# A minibinder on a PAS domain, side chain by side chain

The starting design was a helical minibinder of 93 residues that rested mainly with its fifth helix against the target, a PAS domain-containing protein from Pseudomonadota.

Target sequence: ANSMNHDLLSSESGFAWLRLWAESTSDFSIFALSRPGVVATWNPGGERMQGYRPDEIIGQPLALLYPPESRALGAPEAALHAAAQTGRHVEEGWRIRKDGTPFWANVAMTALRDGNNALIGFGTVISDMSDKKA

Starting binder: SISIEEVRSPEDFEEFLQTEEFLEIFKSGKFKEVMKKILERFEDYEDFKEKISEKLDEIEEMGIPEPGSVESFALMIEFMTFVQSLANARKNQ

This is the structural model for those sequences.
Amino acid sequence: ANSMNHDLLSSESGFAWLRLWAESTSDFSIFALSRPGVVATWNPGGERMQGYRPDEIIGQPLALLYPPESRALGAPEAALHAAAQTGRHVEEGWRIRKDGTPFWANVAMTALRDGNNALIGFGTVISDMSDKKA
Amino acid sequence: SISIEEVRSPEDFEEFLQTEEFLEIFKSGKFKEVMKKILERFEDYEDFKEKISEKLDEIEEMGIPEPGSVESFALMIEFMTFVQSLANARKNQ
């Protein structure tokens, strides 16, 4: 990861714990986003579920994880806006893996704020609901 | 790493939330009960105890998500963010 994306989870940001937690599980995709929605971290669950290695996805926009139709309708931006406005946003919807296959996801996105209540990014948790969507 | 028996301060509390012991308590659904018991052992830090208790009551009023669900992990992120903000405010005073 380049040093700019890395700063989101530094000790200065106060969210280093999120990285430690995310690395302890492979059952969920758990990752941090910068304020504009750029992927800053990527856990083993994200790699297993969505197919990207960290070096492929860190530094890429959240939009990469959405189907093209959803991107065109502004779905990634709408989700970030909702999370920023309300503090946390939960949705179900299609996401797309590295290999192009869609999966039905349950997504929780939480605004991450510093001690001055300033938005610094988002924490995201995704579960694969494909068997349950059918 | 810090054990539940060693938690006596806001800094200890923040550190404990990053342990595997806490994660297992959270997954078990006993999170609120255990947090309240920890806070009762604090001999000081009344402002911290009050703010954590208020947050726990707020969480309970909203409904506790199923342990292990996406919603429960989102709740955990929110709670840990809140605790971190309180700890940082104390360090800056």

All structures and binding outcomes described here were computed predictions, not measurements.

Along helix 5, binder V70 lay on the target's strands, F73, M76, I77 and M80 met a hydrophobic surface around target W17 and W21, and E78 paired with target R88. Binder Q18 and L23 reached the same tryptophans from helices 1 and 2. Each trial altered the best design so far, called the reference, and was compared with it. Substitutions always refer to the binder.

## The face of helix 5

Trial 1 made M80I, at a methionine touching target W17 and W21. Predicted binding was about the same, and the reference stayed. Isoleucine reached only W17, and binder T81 lost target F15, which suggested that neither lost contact was essential.

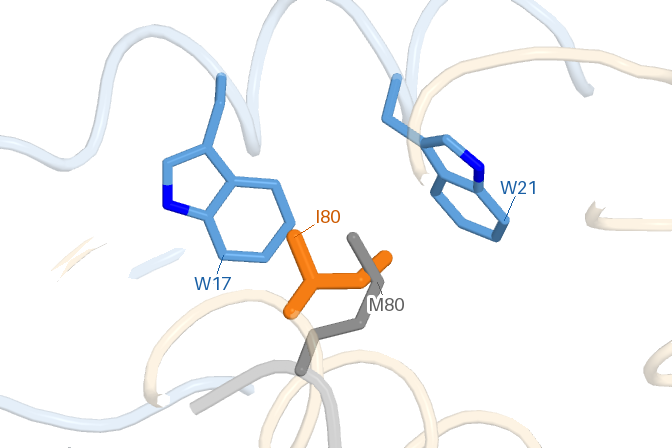
M80I beside target W17 and W21, with the old side chain in gray, the new one in orange and target residues in blue. Dashes in these pictures mark polar contacts in a single prediction; the discussion ignores those that don't recur across predictions.

In trial 2, E78G replaced the glutamate that formed a salt bridge with target R88. The variant ranked worse and could not be placed reliably on the target. Glycine removes the charge and tends to destabilize helices, so either effect could have contributed.

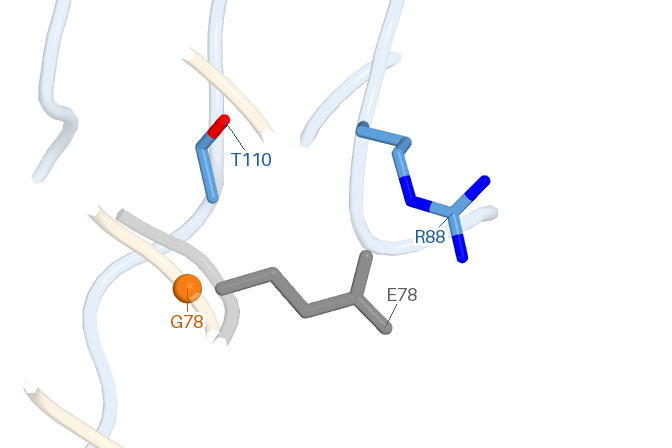
E78G laid onto the earlier design's pose, with target R88 and T110.

Trial 3 tried V70D, where valine nestled among target F28, N106, V107, A108, V125 and S127. This was a poorer predicted binder, with no dependable placement. Burying a carboxylate in that largely nonpolar site was probably costly.

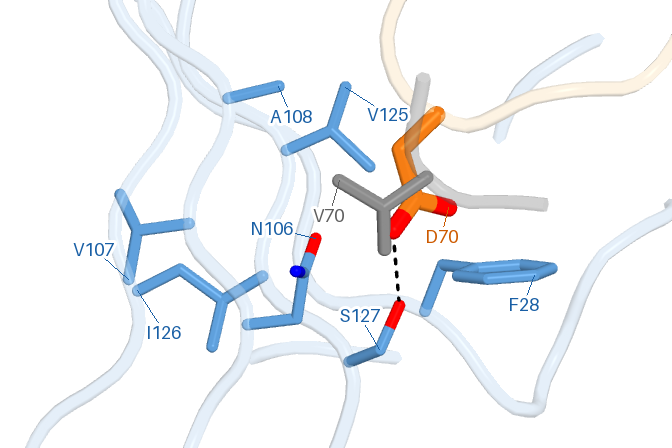
V70D with target F28, N106, A108, V125 and their neighbors.

Trial 4 introduced Q84L at a glutamine resting on target G14. Predicted binding was stronger, and the variant became the reference. Leucine lay against target W17, plausibly a good partner for a nonpolar side chain. The binder also shifted: G63 gained a backbone hydrogen bond to target R88, A74 met target T110, I77 traded target T110 for L112, and T81 left target F15. The gain may therefore have been spread across the interface.

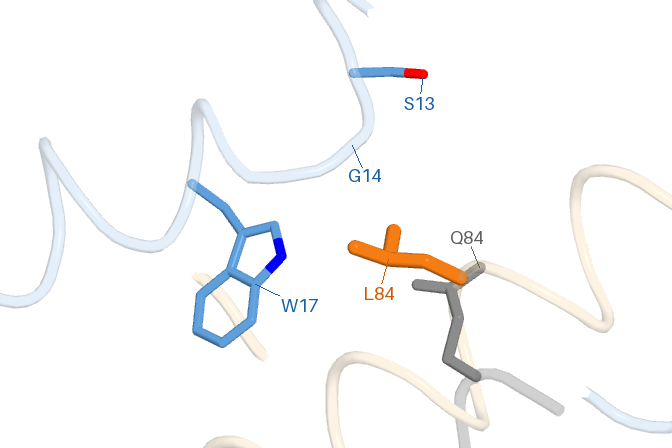
Q84L with target S13, G14 and W17.

## The target's loop and hydrophobic center

Trial 5 made F82Y, at a phenylalanine touching G115 in a target loop. It ranked better and was carried forward. Tyrosine contacted both D114 and G115, and a ring with a polar tip may have suited this polar loop.

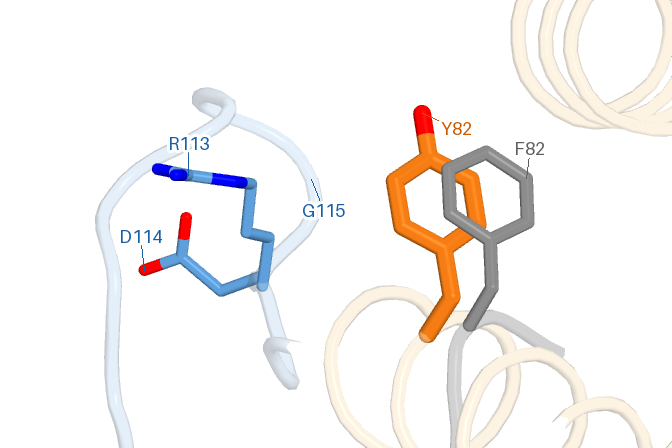
F82Y with target R113, D114 and G115.

Trial 6 combined K27L+I77K+Y82L. Binder K27 had grazed target S24 and T25, I77 had touched target L18, L112 and G123, and Y82 had lain on the loop. Predicted binding was far weaker, and no trustworthy arrangement of the complex emerged. A lysine among hydrophobic residues was the likeliest cause, although the three substitutions were not separated.

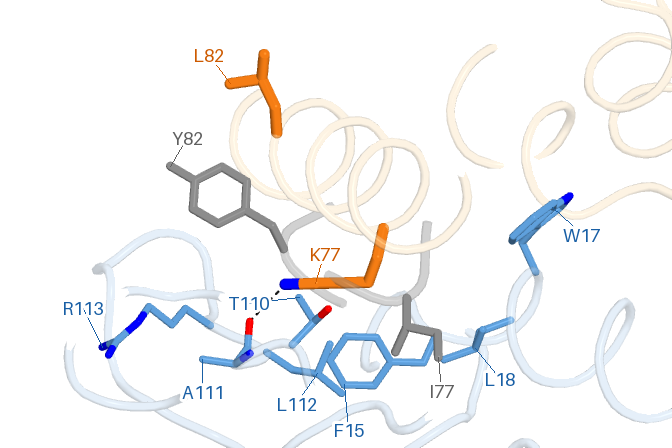
I77K and Y82L with target residues including W17, L18 and L112.

Trial 7 changed that same isoleucine alone, with I77F. The result was a better predicted binder and the new reference. Phenylalanine kept target L18, L112 and G123 while adding W17, I30, F31 and A32. The larger ring apparently filled space between the target's helix and strands.

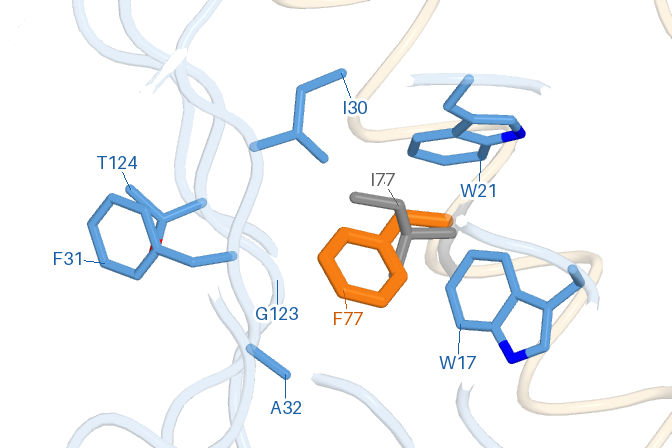
I77F with target residues including W17, I30, F31, A32 and G123.

Trial 8 brought E20S+F73Y+Y82P. Binder E20 had no lasting contact, F73 touched target T25, F28 and V125, and Y82 touched target D114 and G115. The combination ranked worse. S20 brushed target L20, Y73 added target W21, and P82 only skimmed the loop. Among other shifts, binder F77 lost target F31 and A32. Proline may have distorted helix 5, but its effect was not isolated.

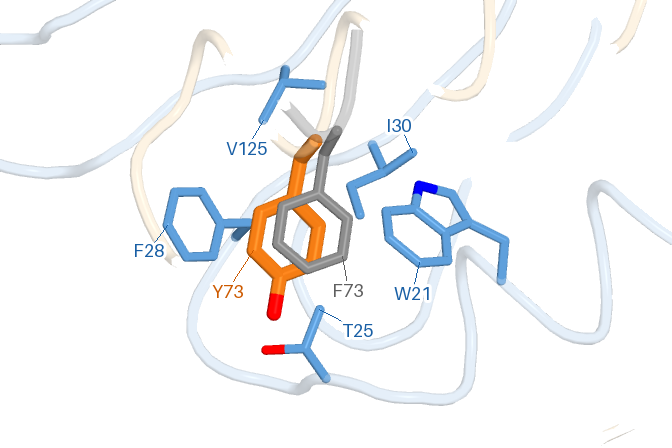
F73Y with target W21, T25, F28, I30 and V125.

## Helix 4 and the flanks of the interface

Trial 9 made D57E at a helix 4 position with no persistent target contact. The ranking was essentially unchanged, and the reference stood. Glutamate found no steady partner either, as might be expected of a conservative change outside the interface, though binder F26 gained contact with target W21.

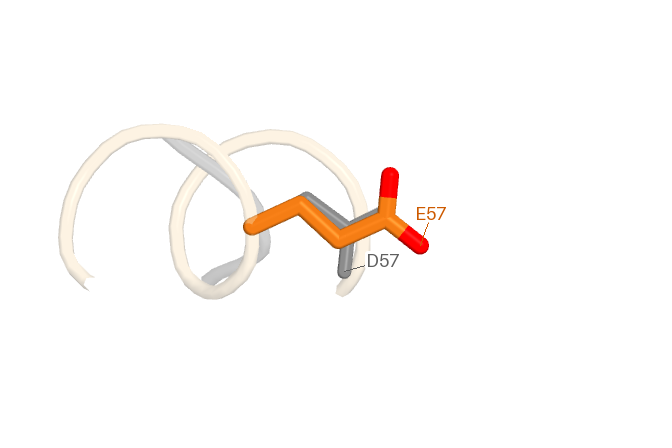
D57E, with no target residue near enough to be drawn.

In trial 10, L84E replaced the leucine lying against target W17. Predicted binding weakened. Glutamate only grazed target G14, suggesting that nonpolar contact at this position helped this particular reference.

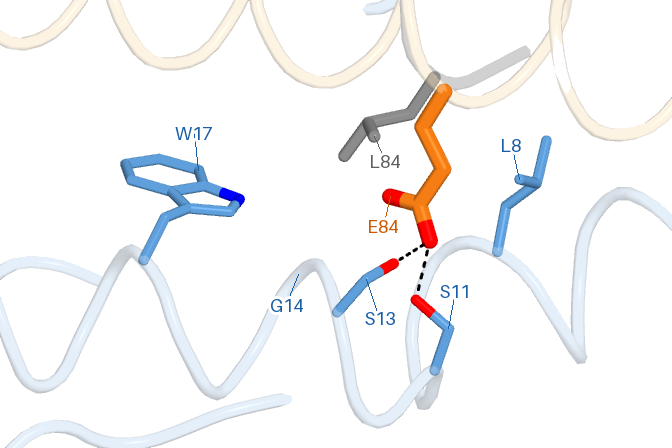
L84E with target L8, S11, S13, G14 and W17.

Trial 11 combined L75F+E78D+L86F. Binder L75 had brushed target R88, E78 had a salt bridge to R88 and a hydrogen bond to target T110, and L86 had touched target G115. This was a far poorer predicted binder. F75 had no steady partner, F86 stayed on G115, and D78 touched T110 but made neither polar interaction. Aspartate was perhaps too short, which would agree with the E78G result, though the phenylalanines could also have contributed.

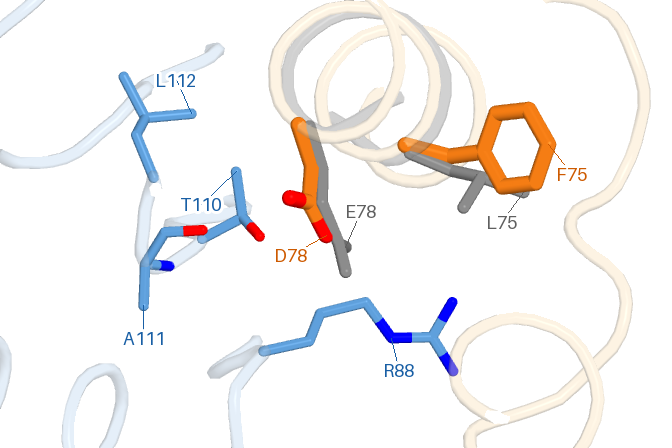
E78D and L75F with target R88, T110, A111 and L112.

Trial 12 tried M62Q, where a helix 4 methionine leaned on target R88. It ranked about level with the reference and was not kept. Glutamine preserved the contact and added a hydrogen bond to R88. Such bonds compete with water, which may be why it brought no clear gain.

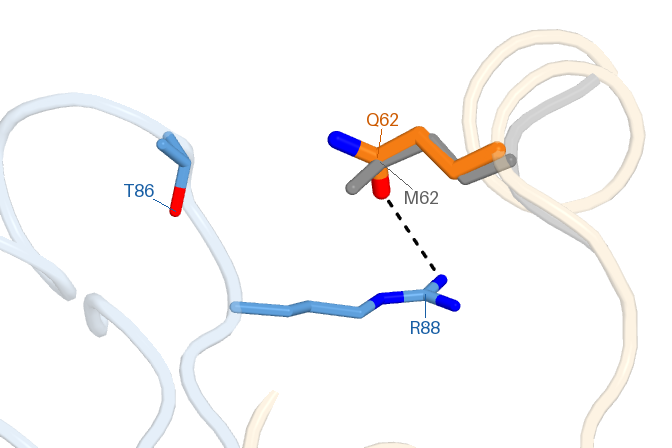
M62Q with target T86 and R88.

Trial 13 made Y82R, at the tyrosine on target D114 and G115. The variant ranked worse, even though arginine formed hydrogen bonds to the target's D114 backbone and to N117. A flat ring against the loop seemed more useful than polar links from a flexible side chain.

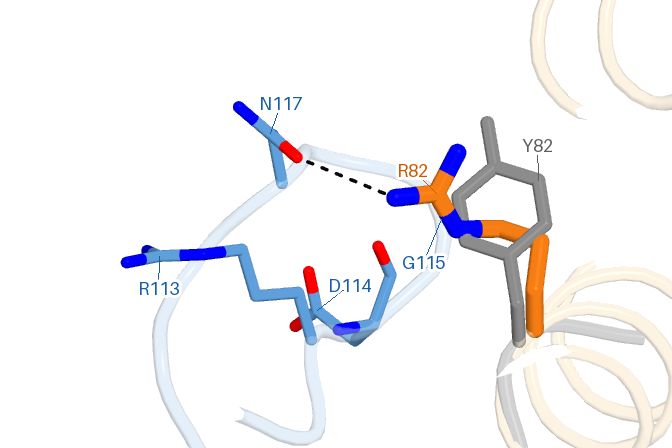
Y82R with target R113, D114, G115 and N117.

In trial 14, A74L enlarged an alanine that touched target T110. Predicted binding hardly moved, so alanine stayed. Leucine reached target R88, A108 and T110, and binder F22 and F26 met target W21. However, binder M62 and G63 let go of R88, and V70 lost A108. The gains and losses may have canceled.

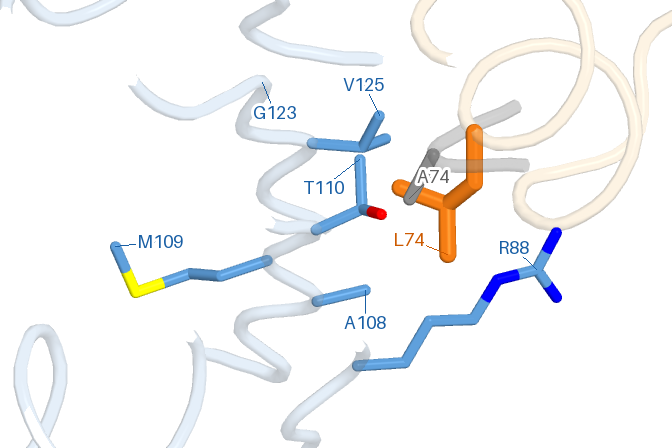
A74L with target residues including R88, A108 and T110.

## The C-terminal half of helix 5

Trial 15 combined K32I+T81V+A87V. Binder T81 had touched target L112 and I120, while K32, on helix 3, and A87 had no regular contact. Predicted binding was stronger, and all three entered the reference. V81 touched only L112, and the other two still lacked steady partners. The contacts did not explain the gain, and no single substitution could be credited.

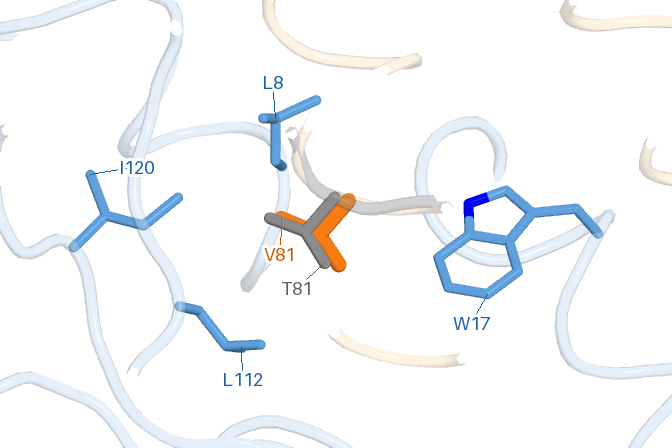
T81V with target L8, W17, L112 and I120.

Trial 16 repeated L84E, with the leucine now touching target L8, G14 and W17. This time the variant ranked about the same, and leucine was retained. Glutamate kept only L8, and binder N92 lost target M4. The contacts did not show why this was tolerated, but the value of leucine apparently depended on the surrounding design.

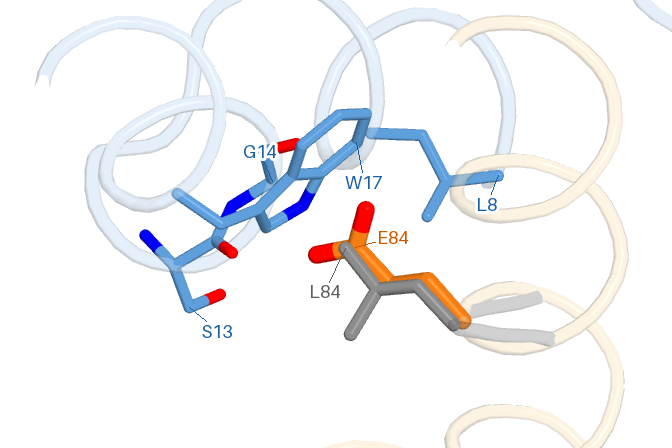
L84E with target L8, S13, G14 and W17.

## What this target wants from a binder

The best design came from trial 15 and carried K32I+I77F+T81V+F82Y+Q84L+A87V. It ranked far better than the start, and its interface was predicted with confidence.

Final binder: SISIEEVRSPEDFEEFLQTEEFLEIFKSGKFIEVMKKILERFEDYEDFKEKISEKLDEIEEMGIPEPGSVESFALMFEFMVYVLSLVNARKNQ

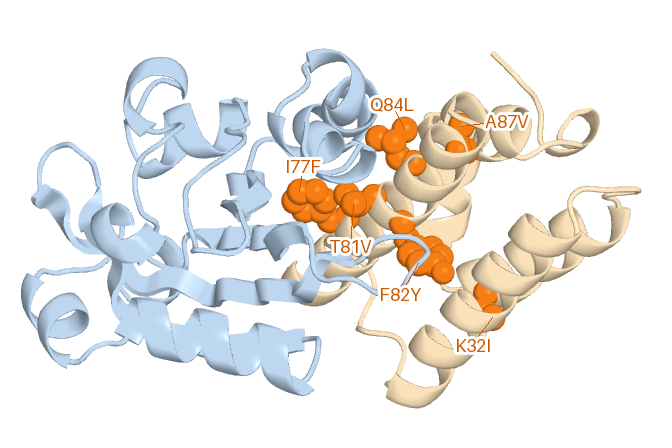
The whole final complex, with the target in pale blue, the binder in pale orange and side chains that differ from the start as orange spheres.

The predictions favored a helix with a largely hydrophobic face. Its central feature was a large aromatic side chain at binder position 77, reaching from target W17 and L18 to the strand residues I30, F31 and A32. A compact nonpolar valine at 70 sat on the strands, while binder F22, L23, F26, F73, M76 and M80 surrounded target W21.

At the edges, the predictions favored tyrosine at binder position 82, against target D114 and G115, and glutamate at 78. That glutamate paired with target R88 in earlier references, although only its hydrogen bond to target T110 appeared in the final complex. Leucine at 84 was preferred to glutamine, but outranked glutamate in only one of two backgrounds.

The predictions argued against aspartate at 70, glycine at 78 and arginine at 82. Lysine at 77, aspartate at 78 and proline at 82 also looked worth avoiding, though each was seen only in combination. Extra hydrogen bonds, or extra bulk at 74, did not by themselves strengthen predicted binding.